# An antibody Fv against the Moraxella cuniculi DUF2218 domain-containing protein

The target is the DUF2218 domain-containing protein of Moraxella cuniculi: MSQAVITTTDGLRIAKRLTNHWQHKFQISSLGDTGFVVHFPSAEVVLLPSADALQVEIRPVEGGSEPMDLAKLQSVVASHIDRMAGEVFDYQWHDA

The starting Fv, numbered sequentially along each chain, is: VH: QVQLVQSGAEVKKPGSSVKVSCKASGGNFKNSVISWVRQAPGQGLEWMGWIRVYAGETNYAQKFQGRVIITADESSNTAYMELNSLKSEDTAVYYCAKPSKPKRDSSGNLHPYREQIWGQGTMVTVSS VL: DIVLTQTPLSLPVSLGDQASISCRSSQSLVDSDGVTFLHWYLQKPGQSPKLLIYKASNRASGVPDRFSGSGSGTDFTLKISRVEAEDLGVYFCSQTLDPPDVTFGAGTKLELK

Here is the predicted structure of the unmutated complex.
């Protein structure tokens, strides 16, 4: 499991844009009123927006069809967040 | 506070290569994305590419694909941009840049957009 | 490949004048949420670019009220209500619709008559 917290006022918009982009490839689950889970083959990507942040978690899926490549997932997630935000963030990932 | 300090000016011949350094002080270099942008004399800015340091992942503008190599050395907190097969039109000031830290105003409200921190620029002159 | 076309390329002014700079994009810079990814920078001689306006109309921190941005879709304008000496330099528009793919306009030099 890995997580990062991006400091932004735009977290909900970014999360909605991401899920709209990824819903064509992956299943999307809601998490509370404003959170989302994107179901990748090897991991769940959890998006938790708040007023001043977007929290991102990458959780491995037990019994998944593919082994998790954490570094690649971190990179894919970061690149897509940047694209949806229209700005580039620094990501401080904390790995478990 | 983050600072980006670049290597000094260089004069190069056509066909040669140049490697510009960008040393970061302050902040967490490993978690950084370092971008490279150039500006030819009297012209606009031109994005060249970036590196995501912790992953070693690079992305290059199509114009520079095959000629530019961006690297980072975590032990020295330094990013590098190497441009090969230099031509006279590569004469420019080369900048590195990274996102600034989040800022709050005096009322505690988060500033809604991150500015870039820019290096001072490195003049590269390509002439015979 | 999004092309940004700025006009004019040179804008001679007297101090106290109003100034208006145009940026036109080859395609819309508005996302599905109505957010516009067009930004304005000022570069003074010997300095790196500094952000003035982000997302078409929002002033960056410390930017005076005399600067305003407007526009929609493909046509954008930066206005300076009363030009001061510190405003002289080159103004660039920039788009970030799909970073890291970033493009810049060619610039507009704001200079004294």

Nothing here is measured; all structures and effects on binding are model predictions.

## The light-chain loops and heavy-chain CDR-H1

The first variant combines light-chain D33E and P99K. Asp33, in CDR-L1, rests against the target's helical Arg13 and Arg17, and Pro99, in CDR-L3, against target Arg83 and Gly86. The pair may render the binder about as potent as the starting design, which remains the incumbent. Glu33 lies against Arg13 and Lys16, Lys99 only grazes Arg83, and light-chain Asp98 loses its salt bridge to that arginine.

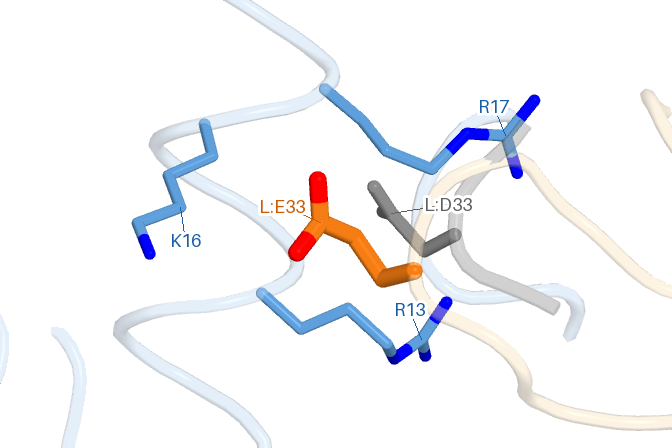
Light-chain D33E beside target Arg13, Lys16 and Arg17, with the old side chain gray, the new one orange and target residues blue. Dashes in these pictures mark polar contacts in a single prediction; only those that persist from model to model count as bonds in the text.

Heavy-chain N31Y replaces a CDR-H1 asparagine that contacts the target loop at Tyr91 and Gln92. Predicted binding goes up, and the variant becomes the incumbent. Tyr31 extends the contact to Trp93 and hydrogen-bonds to its backbone, while heavy-chain Tyr54 gains backbone bonds to target Gln74 and Ser75. In this setting, the larger side chain may help seat both loops.

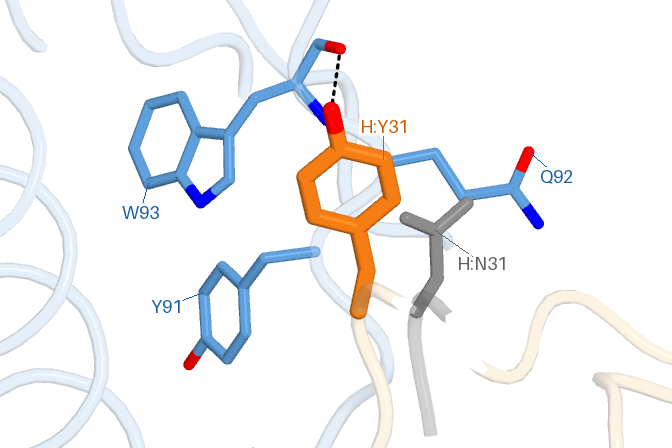
Heavy-chain N31Y with target Tyr91, Gln92 and Trp93.

The next variant pairs heavy-chain Y31N, removing the tyrosine from Trp93, with light-chain F37Y, at a CDR-L1 ring lying on target Ala85 and Gly86. Introducing both keeps predicted affinity about level, so neither is retained. Asn31 no longer reaches Trp93, whereas Tyr37 adds hydrogen bonds to Arg13 and the Met84 backbone. A loss and a gain may cancel.

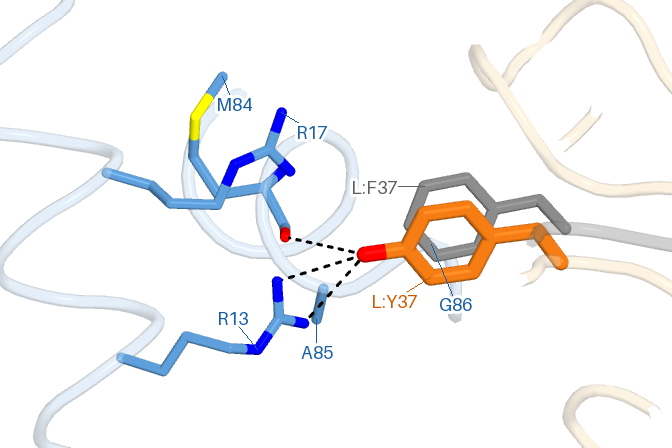
Light-chain F37Y with target Arg13, Arg17, Met84, Ala85 and Gly86.

## CDR-H3 and its light-chain neighbors

Heavy-chain P112N alters a CDR-H3 proline that scarcely reaches target Thr9 and Glu87. It may leave the binder equally potent, and the incumbent stands. Asn112 hydrogen-bonds to Thr8 and the Thr9 backbone, but heavy-chain Tyr54 and Pro99 shed contacts, possibly offsetting the gain.

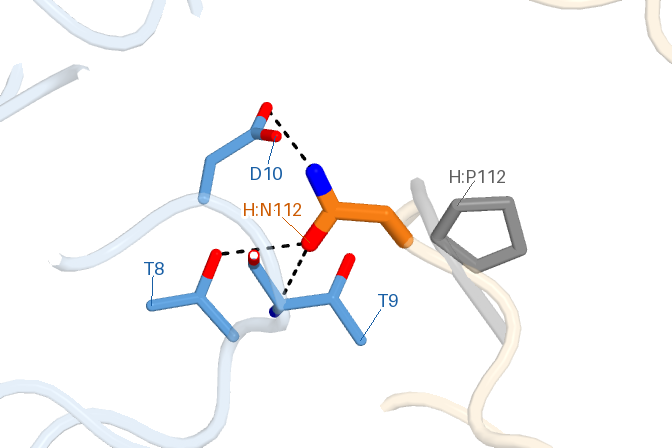
Heavy-chain P112N with target Thr8, Thr9 and Asp10.

Heavy-chain P99L replaces the CDR-H3 proline that sits on target Val88. Predicted binding falls sharply, and the change is discarded. No reliable bound structure emerges, so the cause is uncertain; leucine may crowd the site or relax a loop that proline constrains.

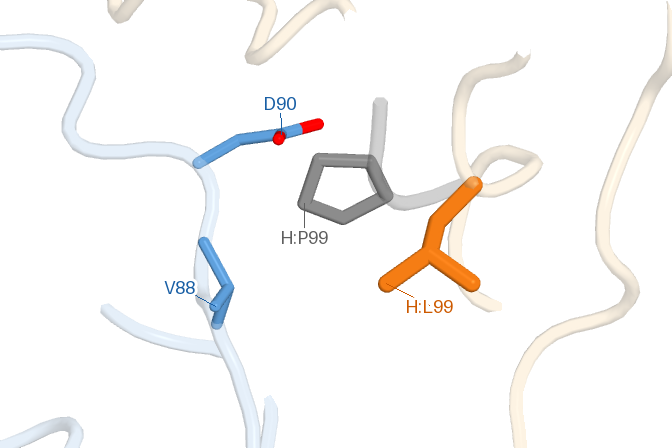
Heavy-chain P99L with target Val88 and Asp90.

Heavy-chain Leu110, also in CDR-H3, covers target Thr7, Thr8, Thr9 and Asp52. Introducing L110Q lowers predicted affinity, and leucine stays. Glutamine touches only Thr7, and heavy-chain Arg114 loses its hold on the Thr7 backbone and Phe89. A branched nonpolar side chain probably fits this threonine-rich surface better than a flexible amide.

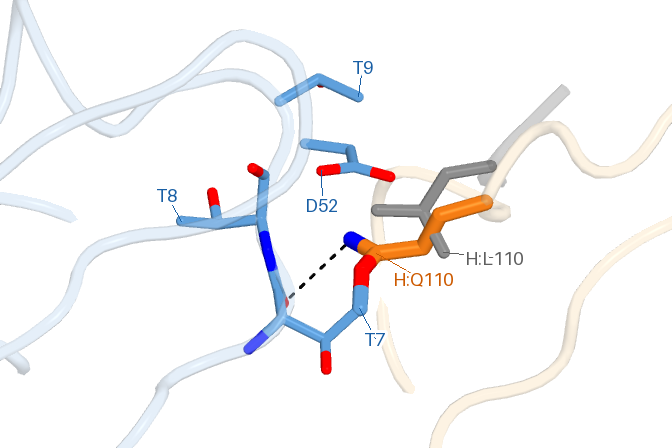
Heavy-chain L110Q with target Thr7, Thr8, Thr9 and Asp52.

Heavy-chain P112N, at the proline near target Thr9, is now combined with light-chain F37L, at the ring on Ala85 and Gly86. Together they may render the binder more potent, and both enter the incumbent. Asn112 hydrogen-bonds to Thr8 and Thr9, while Leu37 touches only Gly86. Since P112N alone is neutral, the leucine appears to matter, by itself or with the asparagine; its smaller size may let the loops settle differently.

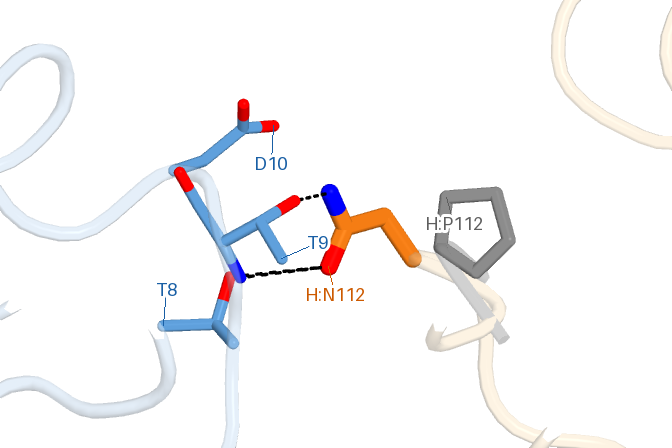
Heavy-chain P112N with target Thr8, Thr9 and Asp10.

Heavy-chain R104H, at a CDR-H3 salt bridge to target Asp52, comes with light-chain S32F, at a CDR-L1 serine just brushing target Arg17. Computed binding drops steeply, and both are rejected. The complex cannot be modelled with confidence. Phenylalanine could crowd the helix, but neither change can be singled out.

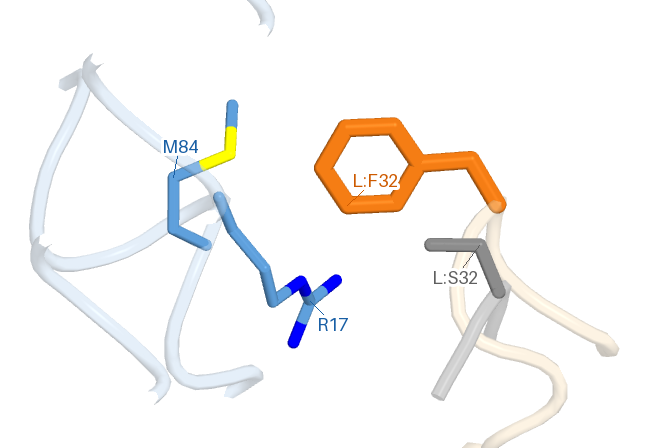
Light-chain S32F with target Arg17 and Met84.

Heavy-chain R104L alters the same partner of target Asp52 on its own. Introducing it lowers predicted affinity, so arginine is kept. Leu104 lies against Asp52, and heavy-chain Val33 and Arg52 lose hydrogen bonds to target Asp90 and Phe89. Pressing a nonpolar group against a carboxylate may be costly, apart from any loss of the salt bridge.

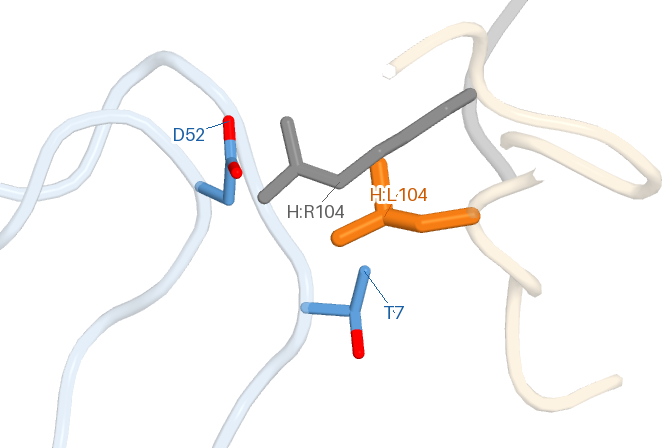
Heavy-chain R104L with target Thr7 and Asp52, the old binder laid onto the new pose.

## CDR-H2, CDR-L1 and the target helices

Heavy-chain R52F replaces a CDR-H2 arginine that forms a salt bridge with the target's helical Asp82, bonds to the Phe89 backbone and contacts Tyr91. It may render the binder far less potent and is not adopted. No dependable pose is found, plausibly because phenylalanine supplies neither the charge nor the hydrogen-bond donors.

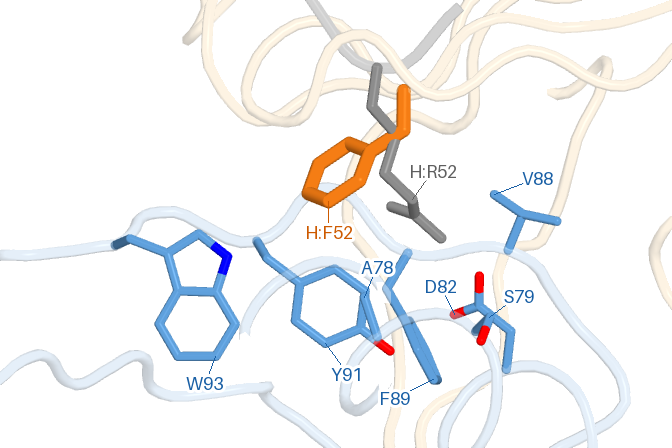
Heavy-chain R52F laid onto the earlier design's pose, with target Ala78, Ser79, Asp82, Val88, Phe89, Tyr91 and Trp93.

Light-chain D31Q changes a CDR-L1 aspartate salt-bridged to target Arg13 and Arg17. Predicted binding rises, giving a new incumbent. Gln31 still contacts both arginines, hydrogen-bonding to Arg13, and also bonds to the backbone of Arg83 and Met84. The longer amide can donate to carbonyls near the helix end, which may compensate for the lost charge.

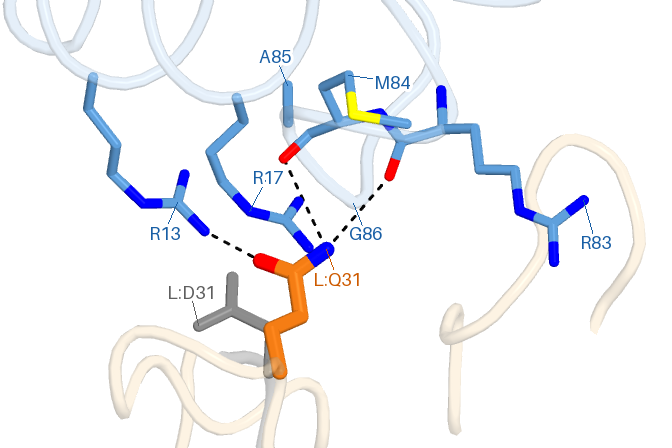
Light-chain D31Q with target Arg13, Arg17, Arg83, Met84, Ala85 and Gly86.

Heavy-chain Trp50, in CDR-H2, has no persistent contact with the target. Introducing W50F raises predicted affinity, and the change is carried forward. Phe50 only skims target Val88, so direct contact explains little. Heavy-chain Val33 and Pro99 regain contacts with Asp90, suggesting that the smaller ring helps its neighbors settle.

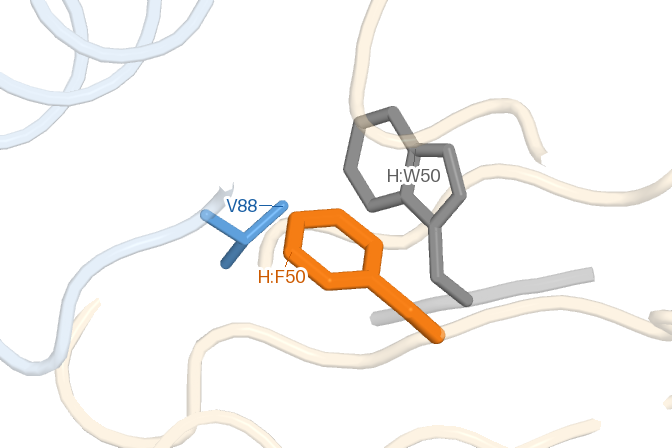
Heavy-chain W50F with target Val88.

Heavy-chain Y113K, at a CDR-H3 ring against target Glu87, is paired with light-chain Q31T, at the glutamine linking Arg13 to Arg83 and Met84. The pair may leave potency much as it is, and the incumbent holds. Lys113 hardly reaches Glu87, and Thr31 keeps only the Arg17 contact. These losses do not explain the level result, and they caution against treating the glutamine's bonds as essential.

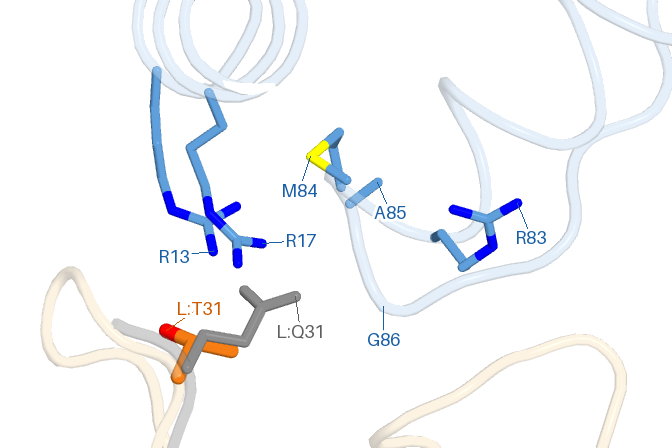
Light-chain Q31T with target Arg13, Arg17, Arg83, Met84, Ala85 and Gly86.

## The heavy chain along the target's loops

Heavy-chain Y31M and P99V replace the tyrosine on target Gln92 and Trp93 and the proline on Val88 and Asp90. Predicted binding goes down, and neither is kept. Met31 preserves the tyrosine's contacts, but Val99 makes only glancing ones, and heavy-chain Val33 loses its backbone bond to Asp90. Given P99L, the proline's removal is the likelier cause, though it is not isolated.

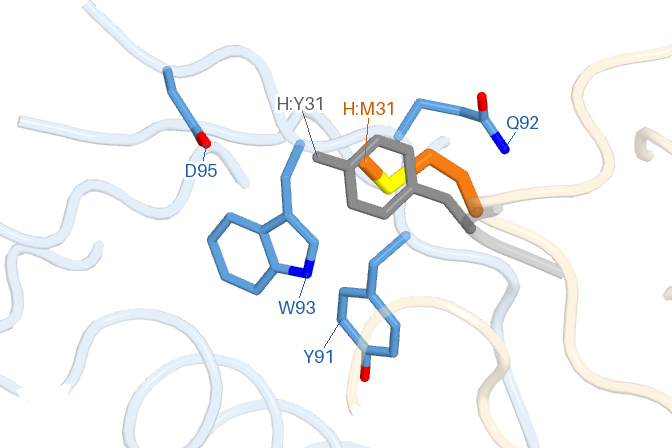
Heavy-chain Y31M with target Tyr91, Gln92, Trp93 and Asp95.

Heavy-chain Y31N alone restores the original residue in place of the ring on target Gln92 and Trp93. Introducing it roughly preserves predicted affinity, and the incumbent keeps tyrosine. Asn31 contacts Tyr91 and Gln92. The tyrosine's earlier advantage thus seems to depend on context; its bond to the Trp93 backbone is already absent from this incumbent.

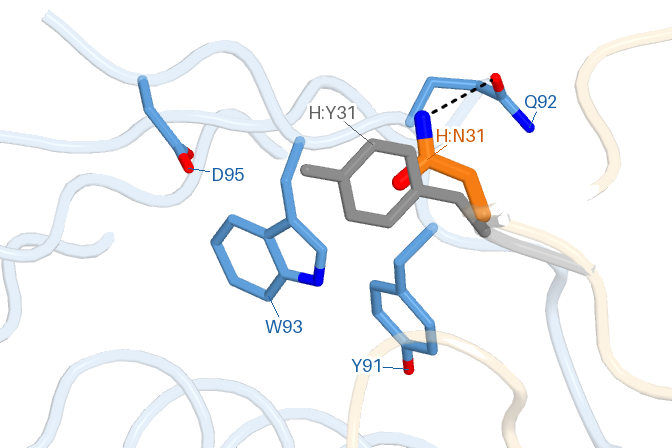
Heavy-chain Y31N with target Tyr91, Gln92, Trp93 and Asp95.

Heavy-chain Y113R again replaces the ring against target Glu87. It may render the binder about equally potent and is not retained. Arg113 lies along Glu87 and bonds to the Gly86 backbone without forming a salt bridge. As with lysine, positive charge brings no evident benefit.

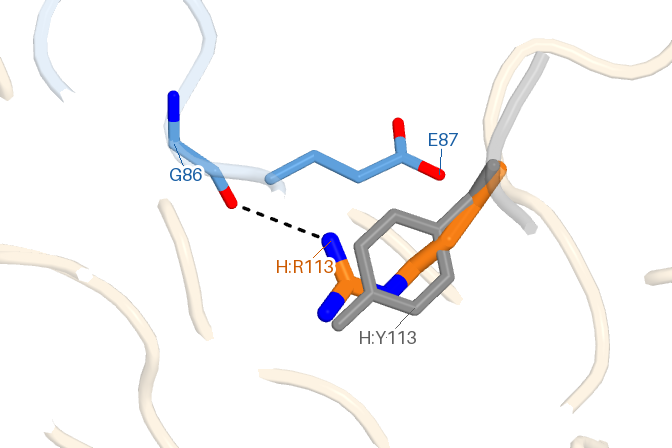
Heavy-chain Y113R with target Gly86 and Glu87.

Heavy-chain R104P removes the arginine paired with target Asp52. Predicted binding stays flat, and the incumbent is unchanged. Pro104 makes no lasting target contact, and heavy-chain Asn112 loses a hydrogen bond to Asp10. The salt bridge therefore looks dispensable here, so the earlier R104L penalty may reflect leucine itself or the different background.

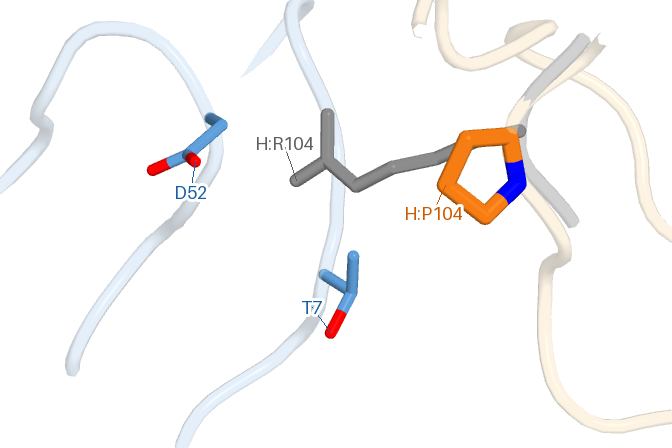
Heavy-chain R104P with target Thr7 and Asp52.

## What the target asks of a binder

The best design carries heavy-chain N31Y, W50F and P112N with light-chain D31Q and F37L. It is predicted to bind far better than the start, through a confidently modelled interface.

Its sequence is: VH: QVQLVQSGAEVKKPGSSVKVSCKASGGNFKYSVISWVRQAPGQGLEWMGFIRVYAGETNYAQKFQGRVIITADESSNTAYMELNSLKSEDTAVYYCAKPSKPKRDSSGNLHNYREQIWGQGTMVTVSS VL: DIVLTQTPLSLPVSLGDQASISCRSSQSLVQSDGVTLLHWYLQKPGQSPKLLIYKASNRASGVPDRFSGSGSGTDFTLKISRVEAEDLGVYFCSQTLDPPDVTFGAGTKLELK

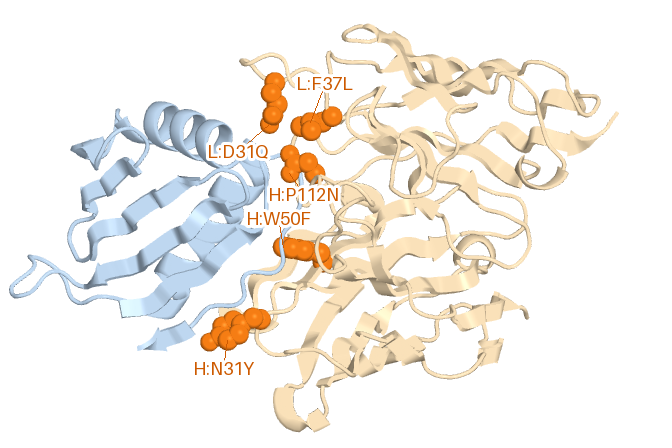
The final complex, with the target pale blue, the binder pale orange and side chains that differ from the start as orange spheres.

The predictions favor a binder that follows the target loop from Gly86 to Trp93 while holding the adjoining helix and the Thr7–Asp10 segment. The clearest preferences lie in the heavy chain: a charged hydrogen-bond donor, Arg52, facing target Asp82; compact Pro99 on Val88 and Asp90; and nonpolar Leu110 across the threonines. Heavy-chain Lys98 and Arg114 also engage the loop, though neither is varied.

Around these, the predictions favor phenylalanine over tryptophan at heavy-chain position 50, and heavy-chain Asn112 together with light-chain Leu37. At light-chain position 31, facing target Arg13 and Arg17, neutral glutamine is preferred to aspartate. Heavy-chain Tyr31 helps in one background but is replaceable in another, and heavy-chain position 113 tolerates a basic residue.

They disfavor phenylalanine at heavy-chain position 52, leucine and probably valine at 99, glutamine at 110, leucine at 104, and heavy-chain His104 combined with light-chain Phe32. Charge pairing alone is a poor guide on this surface, where fit and loop shape appear to matter at least as much.